A histidine set in a loop is the only aromatic residue at this site on the target, a thermonuclease family protein from Nitrobacteraceae. The sequence shown may be a single domain of that protein, and the binder was a 68-residue minibinder. All structures and binding outcomes here came from computation, not from measurement.

Target sequence: MRLYGIDAPEHDQLCRDPHGGHCRCGQVAANALVTFIGRQTLTCVEVDRDRYGRSAAVCSAGKVDLADWLVRGGLAIDWPRYSRGDHTPAEVDARSKRSGIWNGEFVEPWRYRLCVSAGGRPTGCSDEPMGRQQ

Starting binder sequence: MSKLKEELKKAAKYLGGNKILIESEEYGTVFAEKKDGIITYKDIPSKKIKDFTEIEDIFDEIADILNE

Computed backbone of the complex, before any changes:
């Protein structure tokens, strides 16, 4: 089950912090989510399925939508292919406050995945999709 | 896909009423229940999570089990 309409950095994906150094932004996002959930009960409702048959769900901890929380914190971004802009307000907020990944440089996770699938290395694909141009 | 999904499948125990318990030394314990199309998760694993994909894979496997 995937969180509806968002995309988080991959496990091997790097981001750039405001000083130009690398950070493991996917692991940062995961650790932040686990810490936020704590001992809370998650409630998930399936709202869609992707082309691979995977469930996409809206999940909440208490009254907090997890996907919205991640995007608002700059830990994930809106994924327009799936969300129809449902997370745009949270993303605008994160961008304006330079939260999380917005305080540095990153490549959209979907572009990162295309680069790696075309044979690029994680380090190269994390800065820009330059491993393949065709 | 991952060793995580195979470990969860082996560790899953049905408790009746669309409930499962997963006990894993590596990932912790998860209780999940499906009711009226809603899945609830309790005691979310907090140990040895490496990245966001592992969290999604845990929930994905639990949802697959509960949907079958």

Each mutant was built on and compared with the template, meaning the best design up to that point. The first template was the starting binder, which could not be placed on the target with confidence.

## D43→P and I44→V

This pair of mutations in the binder's fourth strand was predicted to be strongly beneficial, and the mutant became the template. The binder now had a credible position, with V44 resting against target R39 and P43 grazing target I37, G38, R39 and Q40. Proline removed a charge and restricted the backbone, which may have helped the strand fit this loop. The contacts were modest for so large a gain, and neither mutation could be credited alone.

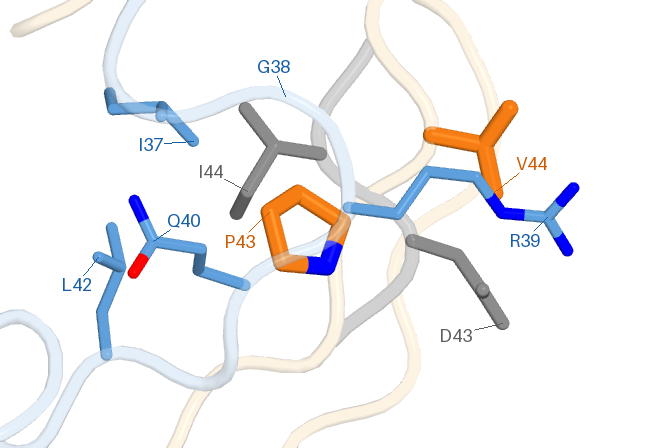
D43→P and I44→V beside target I37, G38, R39, Q40 and L42, with old side chains in gray, new ones in orange and target residues in blue. Each close-up shows one of several predicted models, with close polar atoms joined by dashes; a bond that most other predictions lack is treated as absent in the text.

## F52→L

F52→L, in the binder's second helix, was predicted to be neutral, so the template kept F52. Phenylalanine lay against target A8, A29, A30, L33 and L70, and leucine retained A8, L33 and L70. Binder D51 gained a hydrogen bond to the backbone of target H11, while binder Y41 and I55 lost their packing on target L42 and V34, respectively. This hydrophobic patch apparently did not require an aromatic ring.

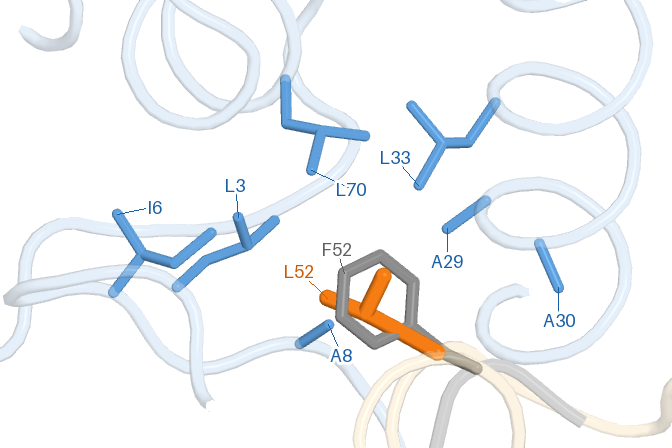
F52→L among target A8, A29, A30, L33 and L70.

## I39→L

The modelled interface deteriorated with I39→L in the fourth strand, and the mutation was dropped. Both residues made a backbone hydrogen bond with target C44, and leucine even added a contact with target M1, so the contacts did not explain the loss. One possibility is that isoleucine, whose β-branched side chain favors strands, better supported the backbone pairing.

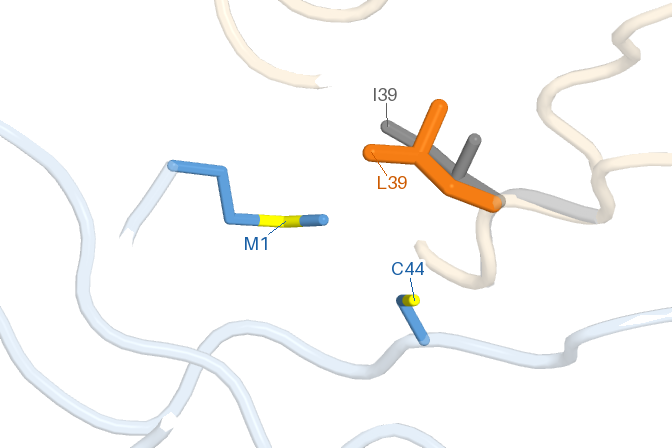
I39→L near target M1 and C44.

## I38→Q and I55→A

Together, I38→Q in the fourth strand and I55→A in the second helix were predicted to destabilize the complex severely, and neither was kept. Binder I38 had touched target V45, and glutamine reached both T43 and V45. Binder I55 had covered target A30, L33 and V34, whereas alanine made no lasting contact. Uncovering that nonpolar surface was a plausible cause, although the polar, unbranched glutamine may also have contributed.

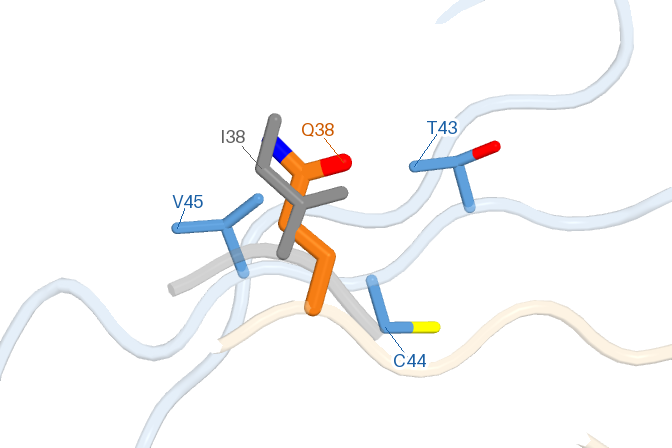
I38→Q beside target T43, C44 and V45.

## D51→S

D51→S, in the loop before the binder's second helix, was predicted to be helpful and was carried into the template. Aspartate and serine both sat against target H11, so the contacts offered no clear reason for the gain. A small, neutral residue may have been easier to accommodate there, since a carboxylate is costly to shield from water.

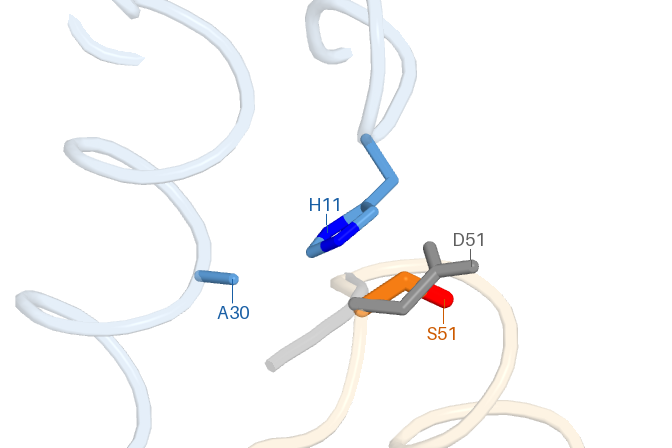
D51→S with target H11 and A30.

## S51→L and F52→Y

Combining S51→L with F52→Y was predicted to be very harmful, and the template stayed as it was. In the template, S51 touched target H11 and F52 nestled among target L3, A8, A30, L33 and L70, but the mutant had no reliable placement at all. Leucine may have crowded the histidine, or the tyrosine hydroxyl may have been ill suited to the nonpolar patch. The two effects could not be separated.

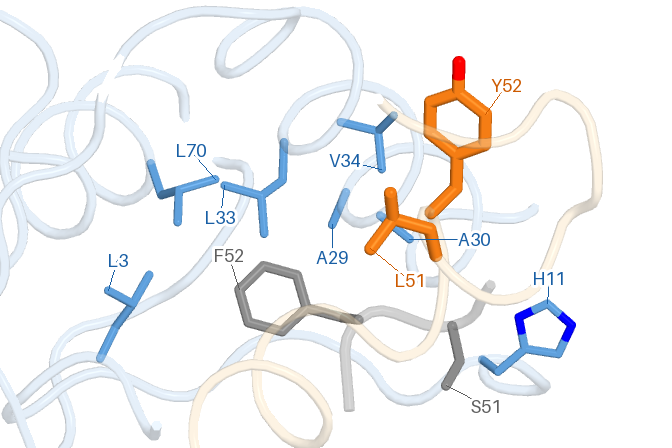
S51→L and F52→Y laid onto the template's pose, near target L3, H11, A30, L33 and L70.

## F52→M

F52→M was predicted to be deleterious and was not adopted. Methionine kept target A8, A30 and L33 and picked up A29, but lost L3 and L70. Elsewhere, binder K50 came to rest on target H11. Both phenylalanine and the tolerated leucine had reached L70, which suggested that the slender, flexible methionine filled that part of the patch less well.

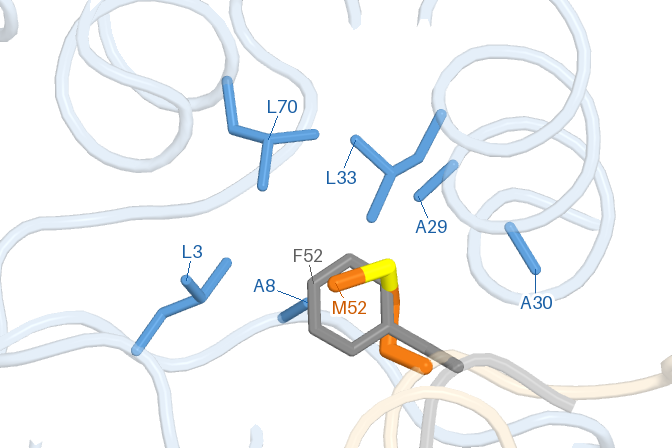
F52→M among target L3, A8, A29, A30, L33 and L70.

## I38→V

The predicted effect of I38→V was neutral, and I38 remained in the template. Valine leaned on target V45 just as isoleucine had. Both are hydrophobic and β-branched, and the extra carbon of isoleucine seemed to add little at this strand position.

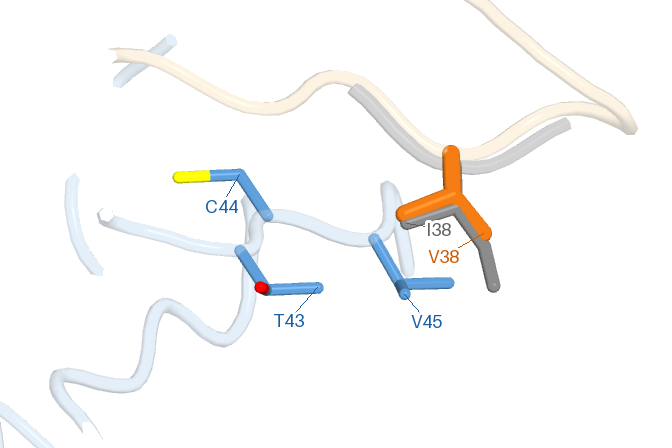
I38→V beside target T43, C44 and V45.

## Y41→F

With Y41→F in the fourth strand, the modelled interface deteriorated, so tyrosine stayed. Phenylalanine preserved the backbone hydrogen bond with target L42 and the packing against L42 and C44. Binder P43 gained a contact with target I37 and binder D57 formed a salt bridge with target R2, while binder F52 drew away from target A30. No target contact had been traced to the missing hydroxyl, and these shifts did not clearly account for the result.

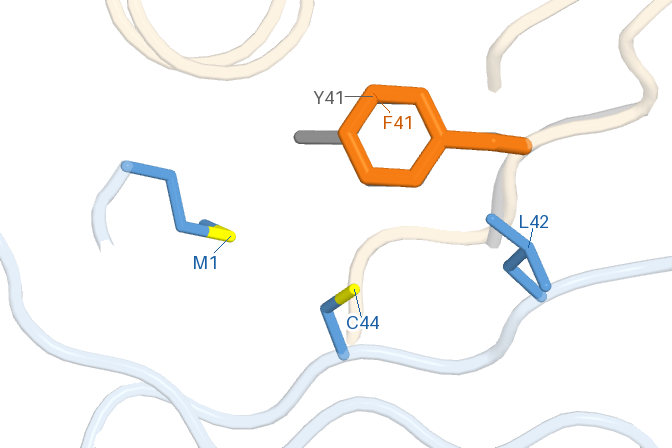
Y41→F near target M1, L42 and C44.

## Y41→S

Y41→S was predicted to be harmful and was set aside. Serine held the backbone hydrogen bond with target L42 but was too short to cover L42 and C44. Binder P43 picked up a contact with L42, and binder F52 again left target A30. The lost packing may have mattered, but a ring alone was not the whole explanation, because phenylalanine had also fallen short on this template.

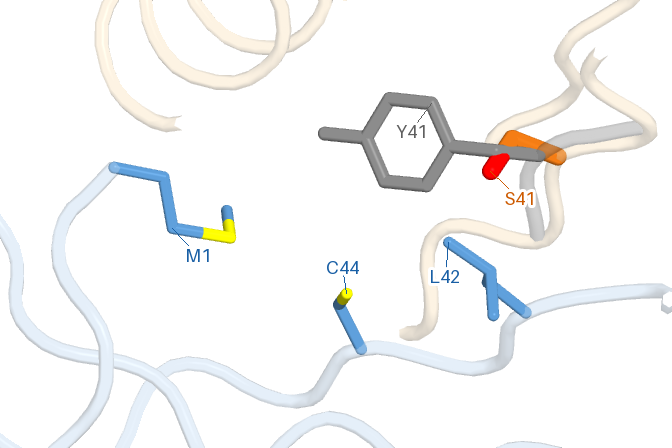
Y41→S near target M1, L42 and C44.

## P45→L

P45→L, in the fourth strand, was predicted to stabilize the complex, and this mutant became the template. Proline had rested on target G38, whereas leucine reached V34 on the target's helix. Binder P43 and A63 also gained contacts with target L42 and M1, respectively, although binder F52 lost target A30. The likely benefit was that a longer hydrophobic side chain met a nonpolar partner, where glycine had offered only backbone.

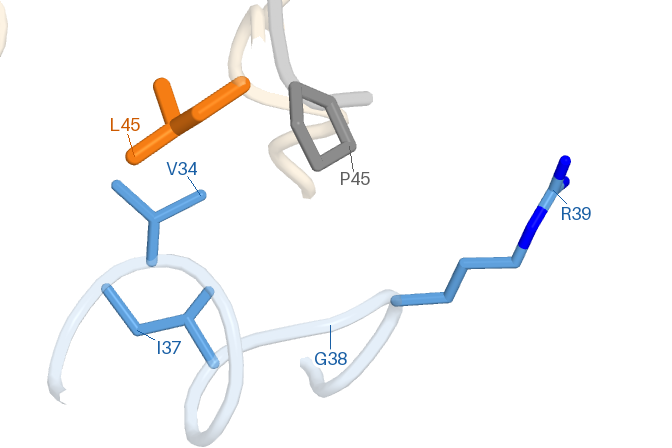
P45→L with target V34, I37, G38 and R39.

## F52→L and T53→D

F52→L paired with T53→D in the second helix was predicted to be harmless but no improvement, and neither was carried forward. Leucine kept target A8 and L70 while giving up L33. Threonine had only brushed target R2 and E10, and aspartate placed a negative charge near that of E10. Binder K50 lost its backbone hydrogen bond to target H11, and binder I55 lost target V34. These seemingly unfavorable changes carried no evident net cost.

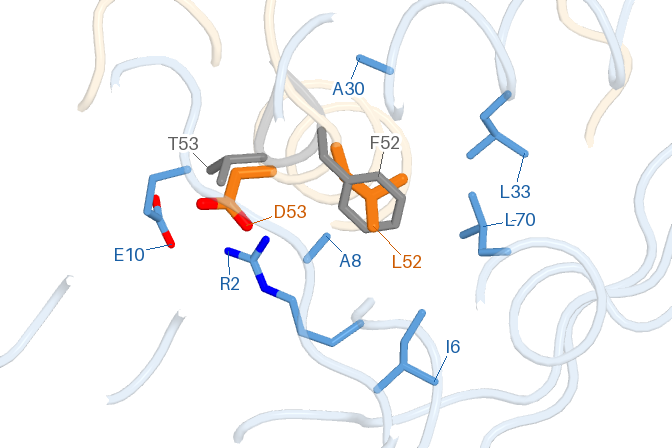
F52→L and T53→D with target R2, A8, E10, L33 and L70.

## I38→V and D57→N

The mutant carrying I38→V and D57→N was predicted to destabilize the complex and was discarded. Valine maintained the contact with target V45. In the binder's second helix, the salt bridge from D57 to target R2 gave way to a hydrogen bond from asparagine. Since I38→V had been neutral on an earlier template, the lost charge was the likelier cause, though this mutant did not isolate it.

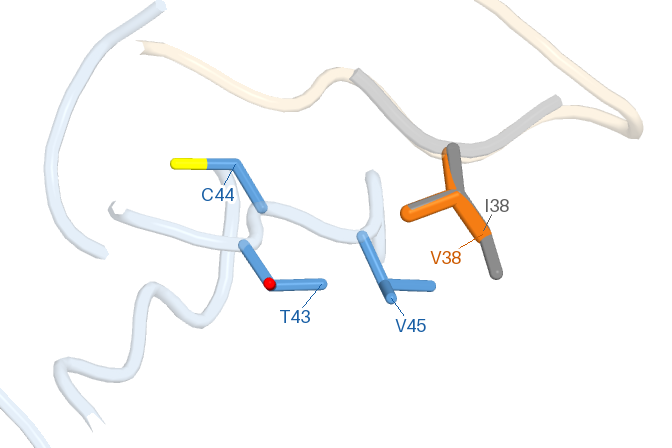
I38→V, one of the two mutations, beside target T43, C44 and V45.

## T53→D

On its own, T53→D was predicted to be neutral, and the template retained threonine. The faint contacts with target R2 and E10 were again replaced by an aspartate close to E10. Like charges repel, but position 53 was probably peripheral enough for water to screen them.

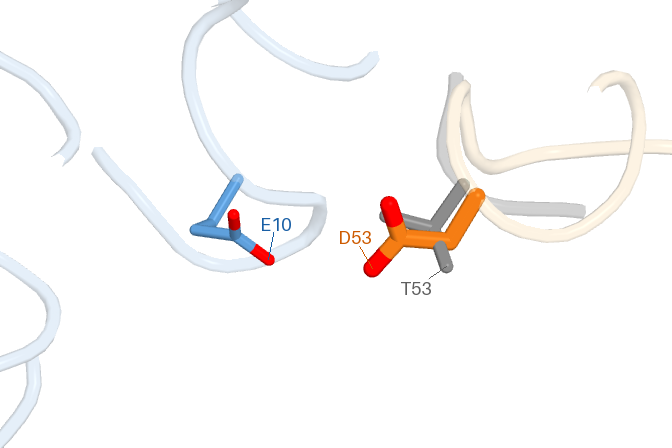
T53→D near target E10.

## A11→K and Y41→F

A11→K in the binder's first helix, combined with Y41→F, left the modelled interface about as good as before, and the template was unchanged. Neither alanine nor lysine at binder position 11 touched the target consistently. F41 kept the backbone hydrogen bond with target L42 and the packing on L42 and C44, and it gained target M1 as binder I39 lost it. Y41→F alone had been predicted to be harmful, so either the lysine or the newer template, with L45, may have offset that cost.

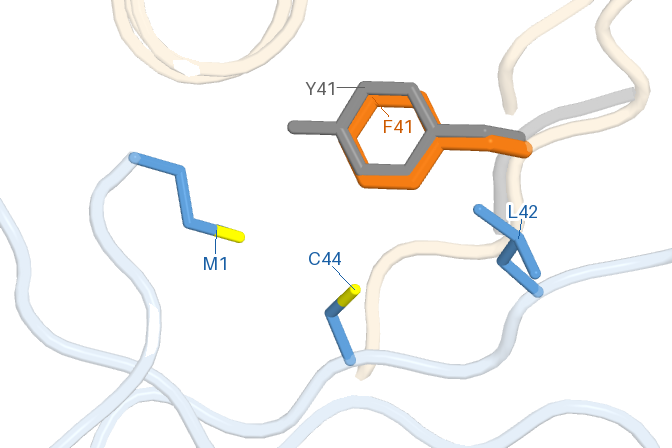
Y41→F, one of the two mutations, near target M1, L42 and C44.

## D57→N

Alone, D57→N was predicted to be deleterious, and D57 was retained. Asparagine still hydrogen-bonded to target R2 but could not form a salt bridge. Because the two side chains are nearly the same size, the result pointed to the negative charge as the useful feature. It also showed that D57→N was enough to explain the decline seen alongside I38→V.

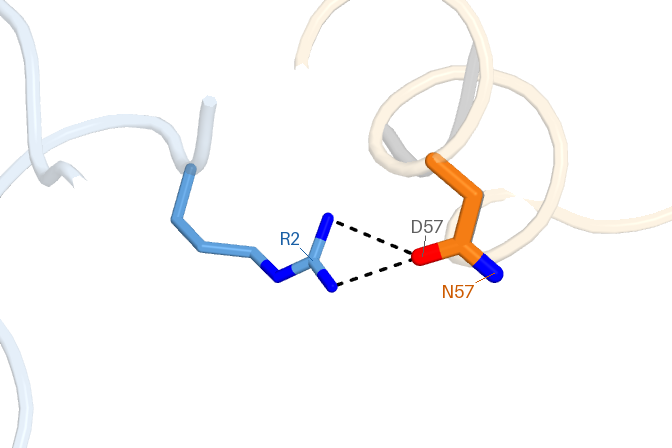
D57→N beside target R2.

## The resulting design

The best design overall was the P45→L mutant, which also carried D43→P, I44→V and D51→S. Its predicted binding was far better than that of the starting binder, and its interface was modelled with confidence.

Final binder sequence: MSKLKEELKKAAKYLGGNKILIESEEYGTVFAEKKDGIITYKPVLSKKIKSFTEIEDIFDEIADILNE

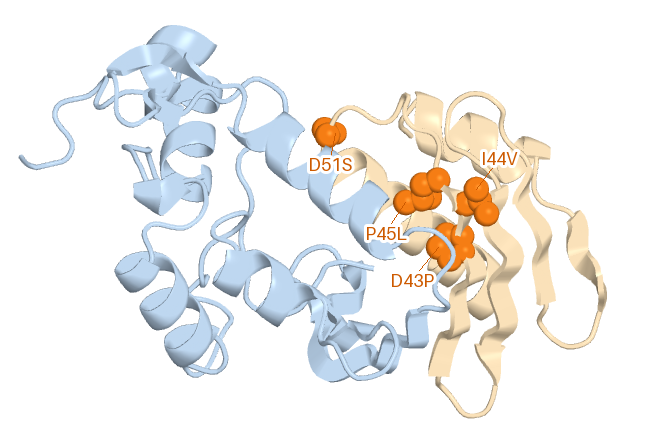
The whole final complex, with the target in pale blue, the binder in pale orange and side chains that differ from the start as orange spheres.

## What the predictions favored

The models favored a binder strand paired with the target's strand, through backbone hydrogen bonds from binder I39 and Y41 to target C44 and L42. Isoleucine was preferred to leucine at position 39, tyrosine was the most dependable residue at 41, and either isoleucine or valine served at 38. Further along, P43 and V44 arrived together with a confident placement, and leucine at 45 reached target V34.

The binder's second helix supplied hydrophobic side chains and a charge pair. Position 52 suited phenylalanine or leucine against target A8 and L70, while binder I55 covered target A30, L33 and V34. A negative charge at 57 was favored opposite target R2. Binder E56, F59 and D60 hydrogen-bonded to the backbone of target M1 or L3, but were never varied. In the preceding loop, small, neutral serine was preferred at 51, beside target H11.

The predictions argued against methionine at binder position 52, serine at 41 and the loss of charge at 57. The largest penalties came from I38→Q with I55→A and from S51→L with F52→Y, each tested only as a pair.